Sequence variants of a nanobody against an Hpt domain-containing protein

The target was an Hpt domain-containing protein from Sphingomonadales.

Target sequence: MALVRPSASSRRCAMQDVDQQRIAQLLTLLGEERLLALGEQFAAALRDLPTQPPAHIGEILHRLKGSAASLGFPGIAGHLAAAEIGDYQLPQLAGHADGIAPCLLAAIHEASRQR

Starting nanobody, numbered sequentially: QVQLVESGGGLVQAGGSLRLSCAASGNIFDLNIVGWYRQTPGSQRELVATILRLAFLDAGNTNYVDSVKGRFTISGDNAKNTVYLQMSSLKPEDTAVYYCNLLDLGVGPSETENYWGQGTQVTVSS

All structures and changes in binding reported here were predicted, not measured.

1. Asp30Gln/Ile33Val/Leu105Asp/Gly106Leu altered CDR1 and CDR3. Binder Asp30 lay against target Arg63, Ile33 against target Leu30, and Gly106 grazed target Arg22 and Ser70. Binder Leu105 contacted target Leu26 and hydrogen-bonded through its backbone to target Arg22. This mutant was expected to bind more weakly than the incumbent, the starting design. No reliable pose emerged; a carboxylate beside target Leu26 was one plausible liability.

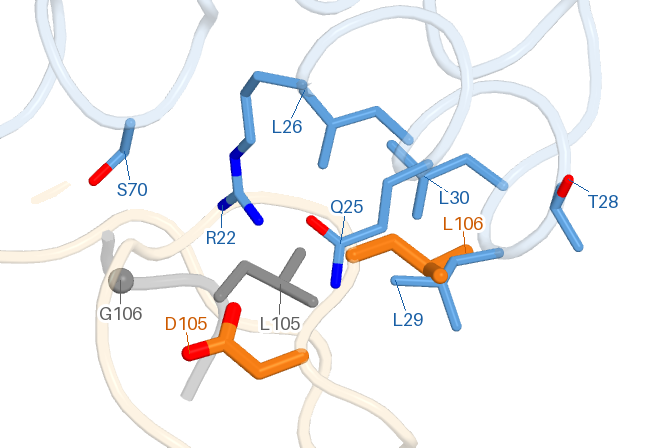
Leu105Asp and Gly106Leu on the incumbent's pose, with old side chains gray, new ones orange, and target residues, including Arg22, Leu26 and Ser70, blue. Here and below, any dashes link polar atoms that lie close in one sampled model; a bond that most other predictions lack is treated as absent in the text.

2. Phe29Gly/Ala55Glu/Leu57Ser/Leu105Ile changed Leu105 and residues that brushed target Ser70 (Phe29), brushed Arg63 (Ala55) or rested on Gln41 (Leu57). Weaker binding was computed. The complex could not be modeled with confidence, and the loss of nonpolar surface at binder positions 29 and 57 may have contributed.

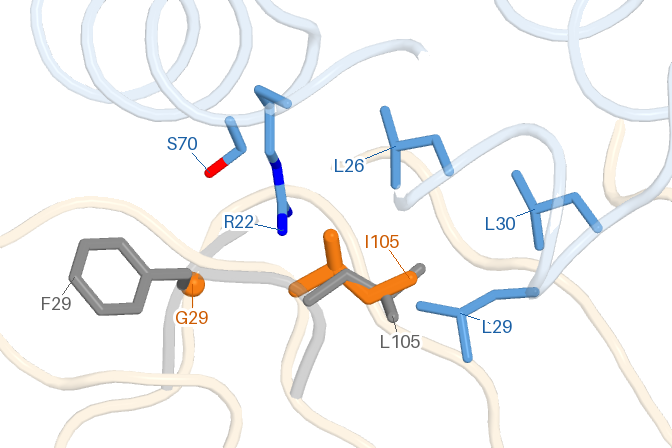
Leu105Ile and Phe29Gly on the incumbent's pose, with target Arg22, Leu26 and Ser70.

3. Ile33Tyr replaced the CDR1 side chain resting on target Leu30. In the model, it appeared to impair binding. No dependable pose was obtained, and the phenol ring was probably too bulky for a space suited to isoleucine.

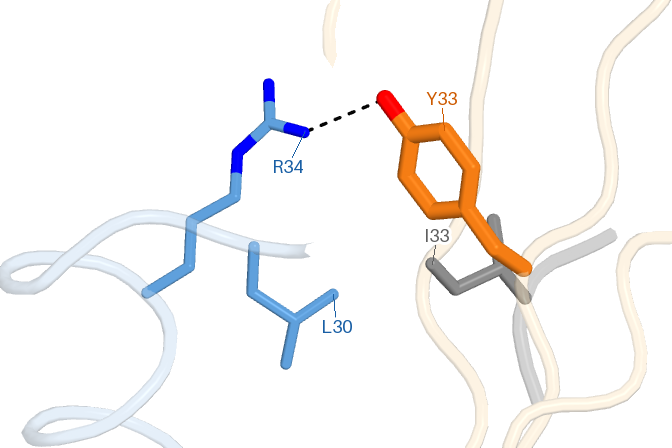
Ile33Tyr with target Leu30 and Arg34.

4. Ile51Leu altered a CDR2 residue in marginal contact with target Arg34. The binder's predicted hold was essentially unchanged, and the incumbent stayed. Leu51 remained peripheral, which probably explained the tolerance, although nearby contacts shifted, including a new backbone hydrogen bond from binder Ala59 to target Gln41.

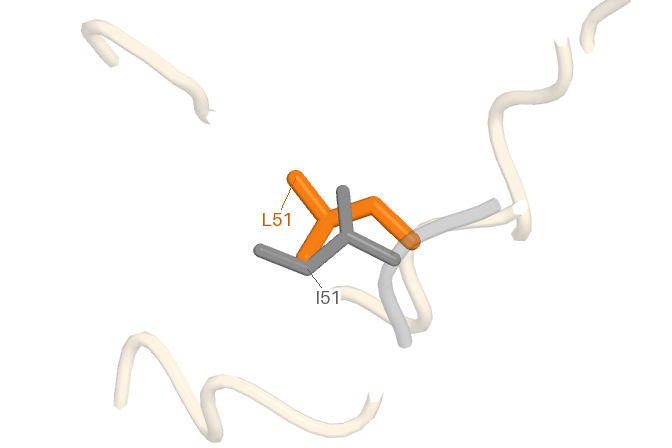
Ile51Leu, with no target residue close enough to be drawn.

5. Asp30Glu/Leu105Tyr enlarged the residues lying against target Arg63 and Leu26, respectively. Binding was expected to be weaker than the incumbent's. The pose was uncertain. A hydroxyl among the target's leucines might have been costly, but neither edit was tested alone.

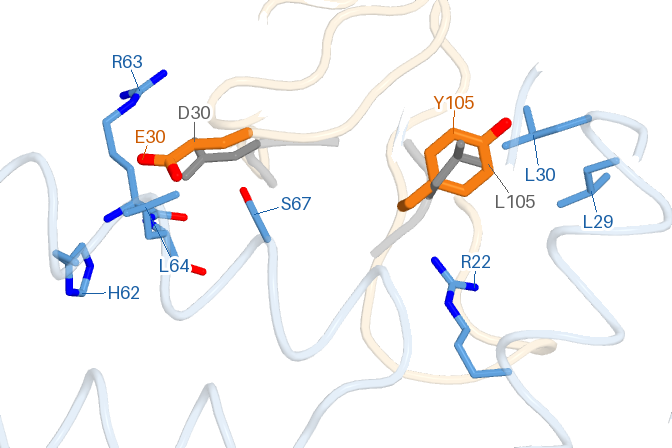
Leu105Tyr and Asp30Glu on the incumbent's pose, with target Arg22, Leu29 and Arg63.

6. Phe29Tyr/Asp30Glu/Phe56Asn/Leu105Val revisited positions 29, 30 and 105 and removed the CDR2 ring that lay on target Phe42, Ala45 and Leu64. Computed binding was about the same, and the edits were not kept. Binder Asn56 hydrogen-bonded to target Arg63 and the Ile60 backbone, perhaps offsetting the lost nonpolar contact. Glu30 met target Gly66, Val105 met target Leu29, and Tyr29 had no lasting partner.

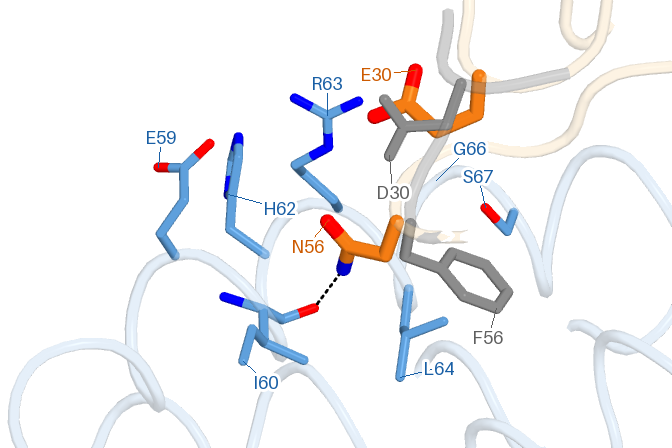
Phe56Asn and Asp30Glu with target Ile60, Arg63 and Gly66.

7. Thr50Lys replaced a CDR2 residue hydrogen-bonded to target Arg34. It appeared to leave modeled binding unaffected and was not retained. Lys50 made no steady contact, and binder Asn61 also lost a hydrogen bond to that arginine. These bonds apparently contributed little, or new packing of binder Phe29 on target Ser70 compensated.

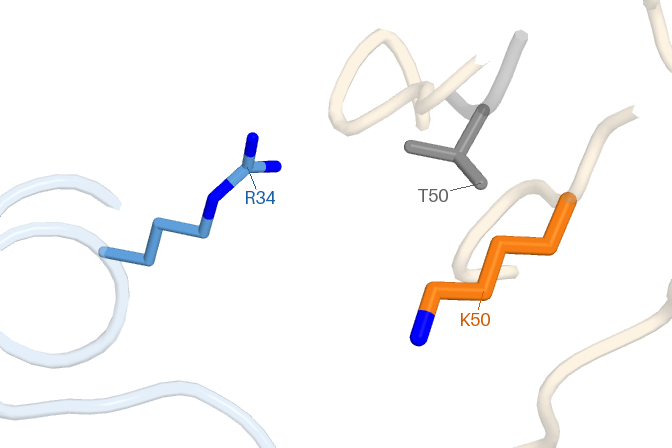
Thr50Lys with target Arg34.

8. Phe56Ile/Leu57Phe/Leu105Phe/Val107Pro altered residues contacting target Phe42, Ala45 and Leu64 (Phe56), Gln41 (Leu57), Arg22 and Leu26 (Leu105), and Ala69 (Val107). The predicted hold tightened, and this mutant became the incumbent. Binder Phe105 spanned target Arg22, Leu26 and Leu29, with a backbone hydrogen bond to Ser70. Ile56 met target Arg63 and Leu64, Phe57 retained Gln41, and Pro107 only skimmed Ala69 and Ser70. Binder Thr112 gained a hydrogen bond to target Arg22. Broader coverage of the leucine patch plausibly helped, although no edit was isolated.

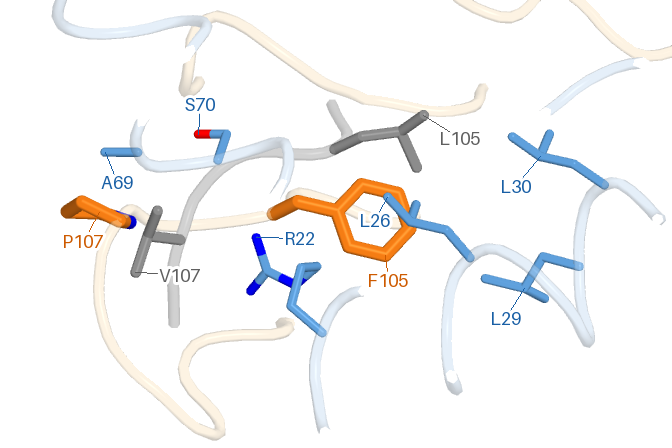
Leu105Phe and Val107Pro with target Arg22, Leu26, Leu29, Ala69 and Ser70.

9. Leu31Tyr/Phe105Ile changed the newly introduced CDR3 ring and a CDR1 leucine lying on target Leu26 and Ser70. Binding was expected to be far weaker than the incumbent's. No trustworthy pose was found. Both original residues touched target Leu26, so reshaping them together may have spoiled the fit around it.

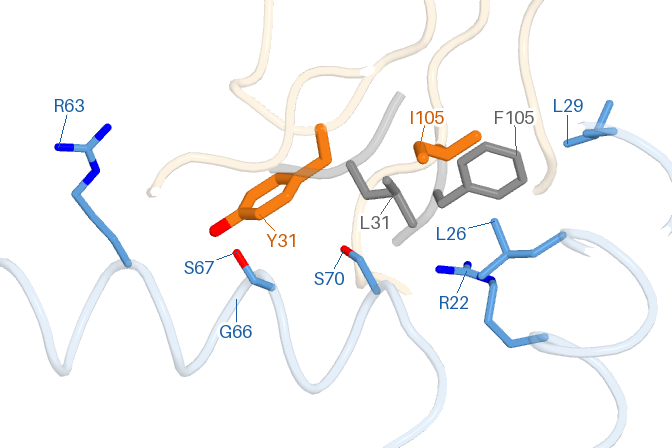
Leu31Tyr and Phe105Ile with target Leu26, Leu29 and Ser70.

10. Leu31Trp/Thr50Gln/Gly106Gln/Glu111Trp enlarged Leu31 and residues that grazed target Arg34 (Thr50), made a backbone hydrogen bond to Arg22 (Gly106) or grazed Arg22 (Glu111). Much weaker binding was computed. Binder Trp31 reached target Leu38 and Leu71, and Trp111 lay on Arg22, Gln25 and Leu26. However, the pose shifted, Gln106 lacked the backbone bond, and binder Leu54 left target Leu38 and Ser67. The added bulk probably displaced existing contacts.

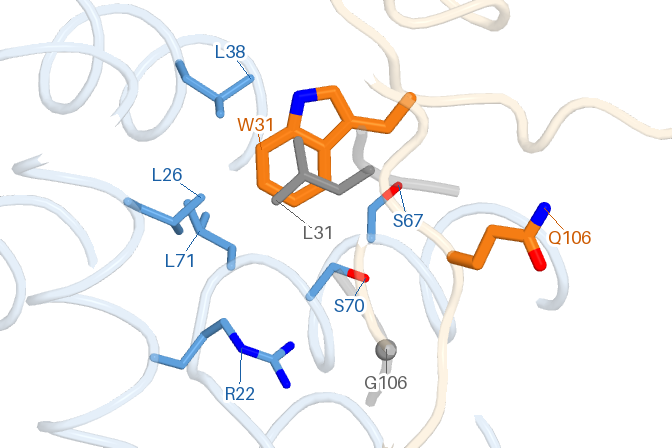
Leu31Trp and Gly106Gln with target Arg22, Leu26, Leu38 and Leu71.

11. Phe105Asp/Ser110His altered the ring covering target Leu26 and Leu29 and a CDR3 serine with no steady partner. The pair appeared to impair modeled binding severely. The binder could not be placed reliably. As in mutant 1, a charge facing the leucines was a likely cause.

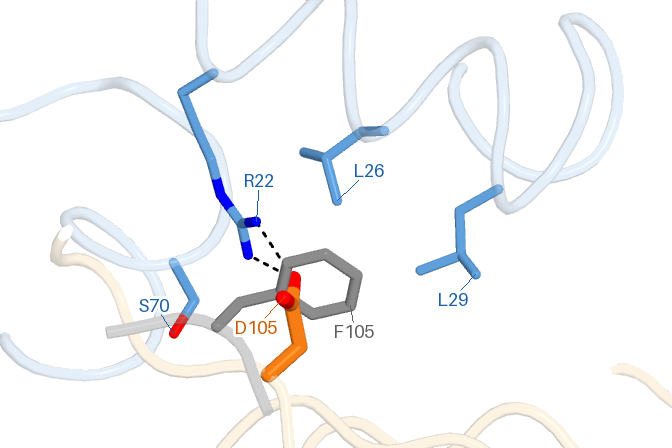
Phe105Asp with target Arg22, Leu26, Leu29 and Ser70.

12. Thr112Ser removed a methyl group from a CDR3 residue hydrogen-bonded to target Arg22 and Gln25. The predicted hold loosened. Ser112 kept only the Gln25 bond, although binder Asp30 gained one to the target Ser67 backbone. The methyl may have helped orient the hydroxyl.

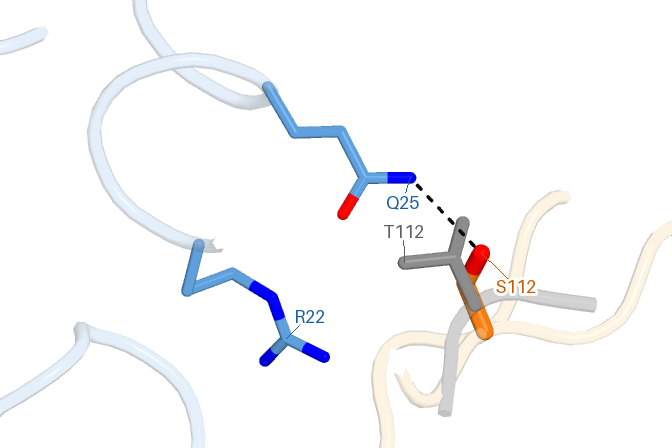
Thr112Ser with target Arg22 and Gln25.

13. Leu52Val shortened a CDR2 side chain lying on target Leu30 and Leu38. Binding was expected to be far stronger, and this mutant became the incumbent. Val52 touched the same leucines, so the contacts did not explain the gain. A compact, β-branched residue may have fitted with less strain.

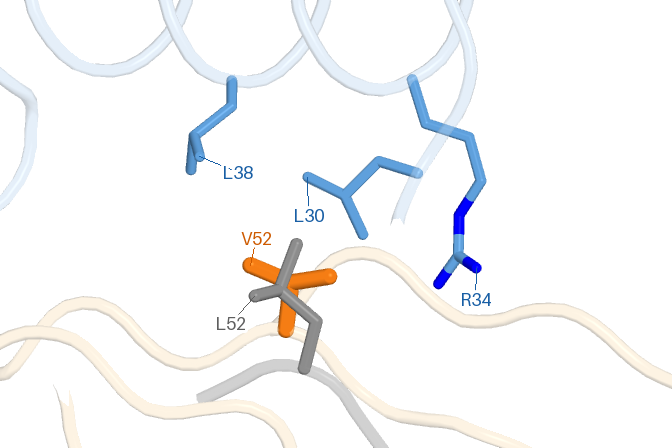
Leu52Val with target Leu30, Arg34 and Leu38.

14. Phe29Ile replaced a CDR1 ring that only brushed target Ser70. Computed binding was weaker. Ile29 skimmed target Arg63 and Ser67, and binder Thr112 lost its bond to target Arg22. Such slight direct contact suggested an indirect effect, perhaps on loop shape.

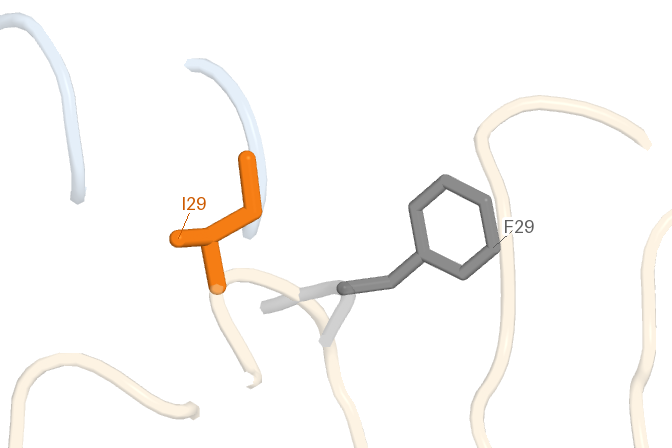
Phe29Ile, with the old binder laid onto the new pose and no target residue close enough to be drawn.

15. Phe105Trp/Glu111Trp enlarged the ring on target Arg22, Gln25, Leu26 and Leu29 and a residue whose backbone now bonded to Arg22. Modeled binding appeared to be greatly impaired. Trp105 lost target Gln25 and the backbone bond to Ser70, while Trp111 merely grazed Arg22. Binder Pro109 left target Gln21, and Thr112 lost its Arg22 bond. The indoles probably crowded CDR3 out of position.

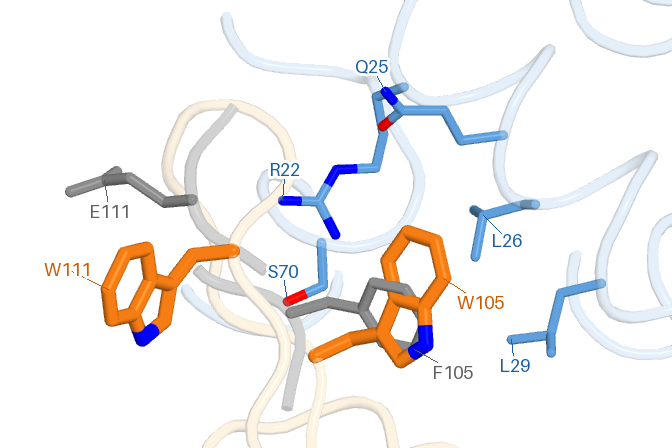
Phe105Trp and Glu111Trp with target Arg22, Gln25, Leu26 and Ser70.

16. Phe29Tyr/Leu31Ile changed the ring near target Ser70 and the leucine now contacting target Leu26, Leu38, Ser70 and Leu71. The predicted hold loosened. Tyr29 stayed peripheral, Ile31 exchanged target Leu26 for Ser67, and binder Phe105 lost target Gln25. Because Tyr29 had been tolerated in mutant 6, altered branching at position 31 was the likelier cause.

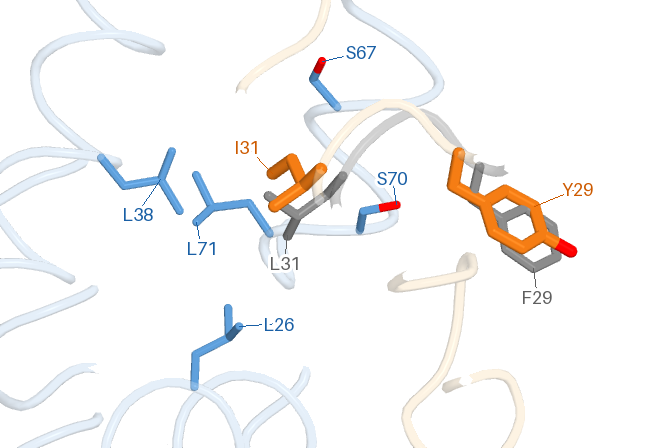
Leu31Ile and Phe29Tyr with target Leu26, Leu38, Ser67, Ser70 and Leu71.

17. Ala55Ser/Glu111Asp altered a CDR2 residue skimming target Arg63 and Ser67 and the CDR3 residue whose backbone bonded to target Arg22. Binding was expected to be stronger than the incumbent's, and both edits were kept. Ser55 remained marginal and Asp111 only grazed Arg22, so the contacts left the gain unexplained.

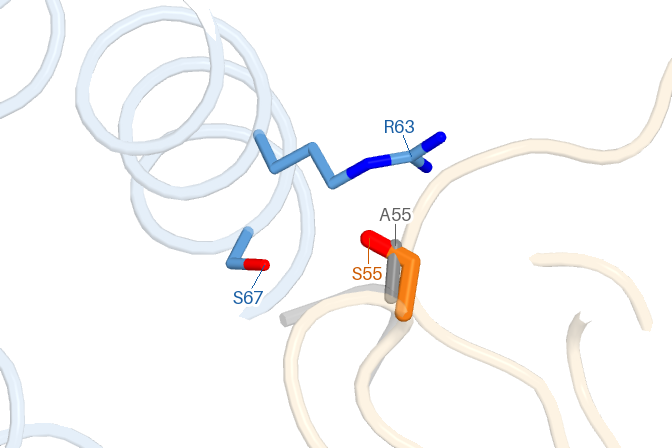
Ala55Ser with target Arg63 and Ser67.

The best design combined Leu52Val/Ala55Ser/Phe56Ile/Leu57Phe/Leu105Phe/Val107Pro/Glu111Asp. It had a confidently modeled interface and was predicted to bind far more strongly than the starting nanobody.

Final sequence: QVQLVESGGGLVQAGGSLRLSCAASGNIFDLNIVGWYRQTPGSQRELVATIVRLSIFDAGNTNYVDSVKGRFTISGDNAKNTVYLQMSSLKPEDTAVYYCNLLDFGPGPSDTENYWGQGTQVTVSS

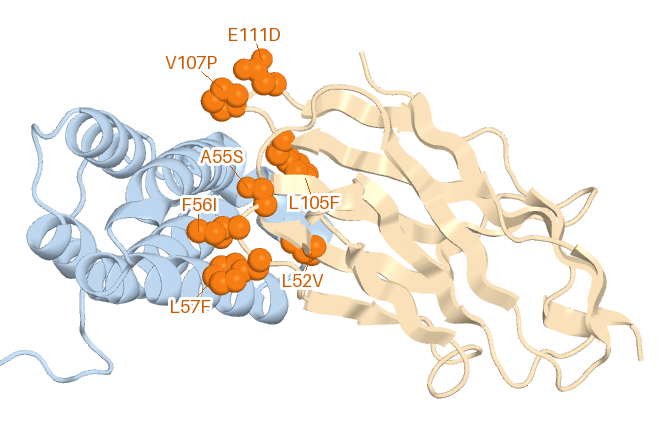
The final complex, with the target pale blue, the binder pale orange and side chains differing from the start as orange spheres.

Overall, the predictions favored closely fitted nonpolar side chains over the target's helical patch of Leu26, Leu29, Leu30 and Leu38. On the binder, these were leucine at 31, isoleucine at 33, valine at 52, leucine at 54 and phenylalanine at 105, with Val52 the only gain traced to a single edit. Binder Ile56 and Phe57 extended the interface to target Ile60, Gln41 and Ala45, and phenylalanine was preferred to isoleucine at binder position 29.

At the polar rim, the favored design placed CDR3 backbone hydrogen bonds (Gly106, Gly108) on target Arg22 and a threonine at 112 on target Gln25. Binder Thr50 and Asn61 bonded to target Arg34, although position 50 tolerated lysine. The predictions argued against tyrosine at binder position 33 and, on the evidence of combined edits only, against aromatics at 31, tryptophan at 111, larger residues at 106, and aspartate, isoleucine, tyrosine or tryptophan at 105.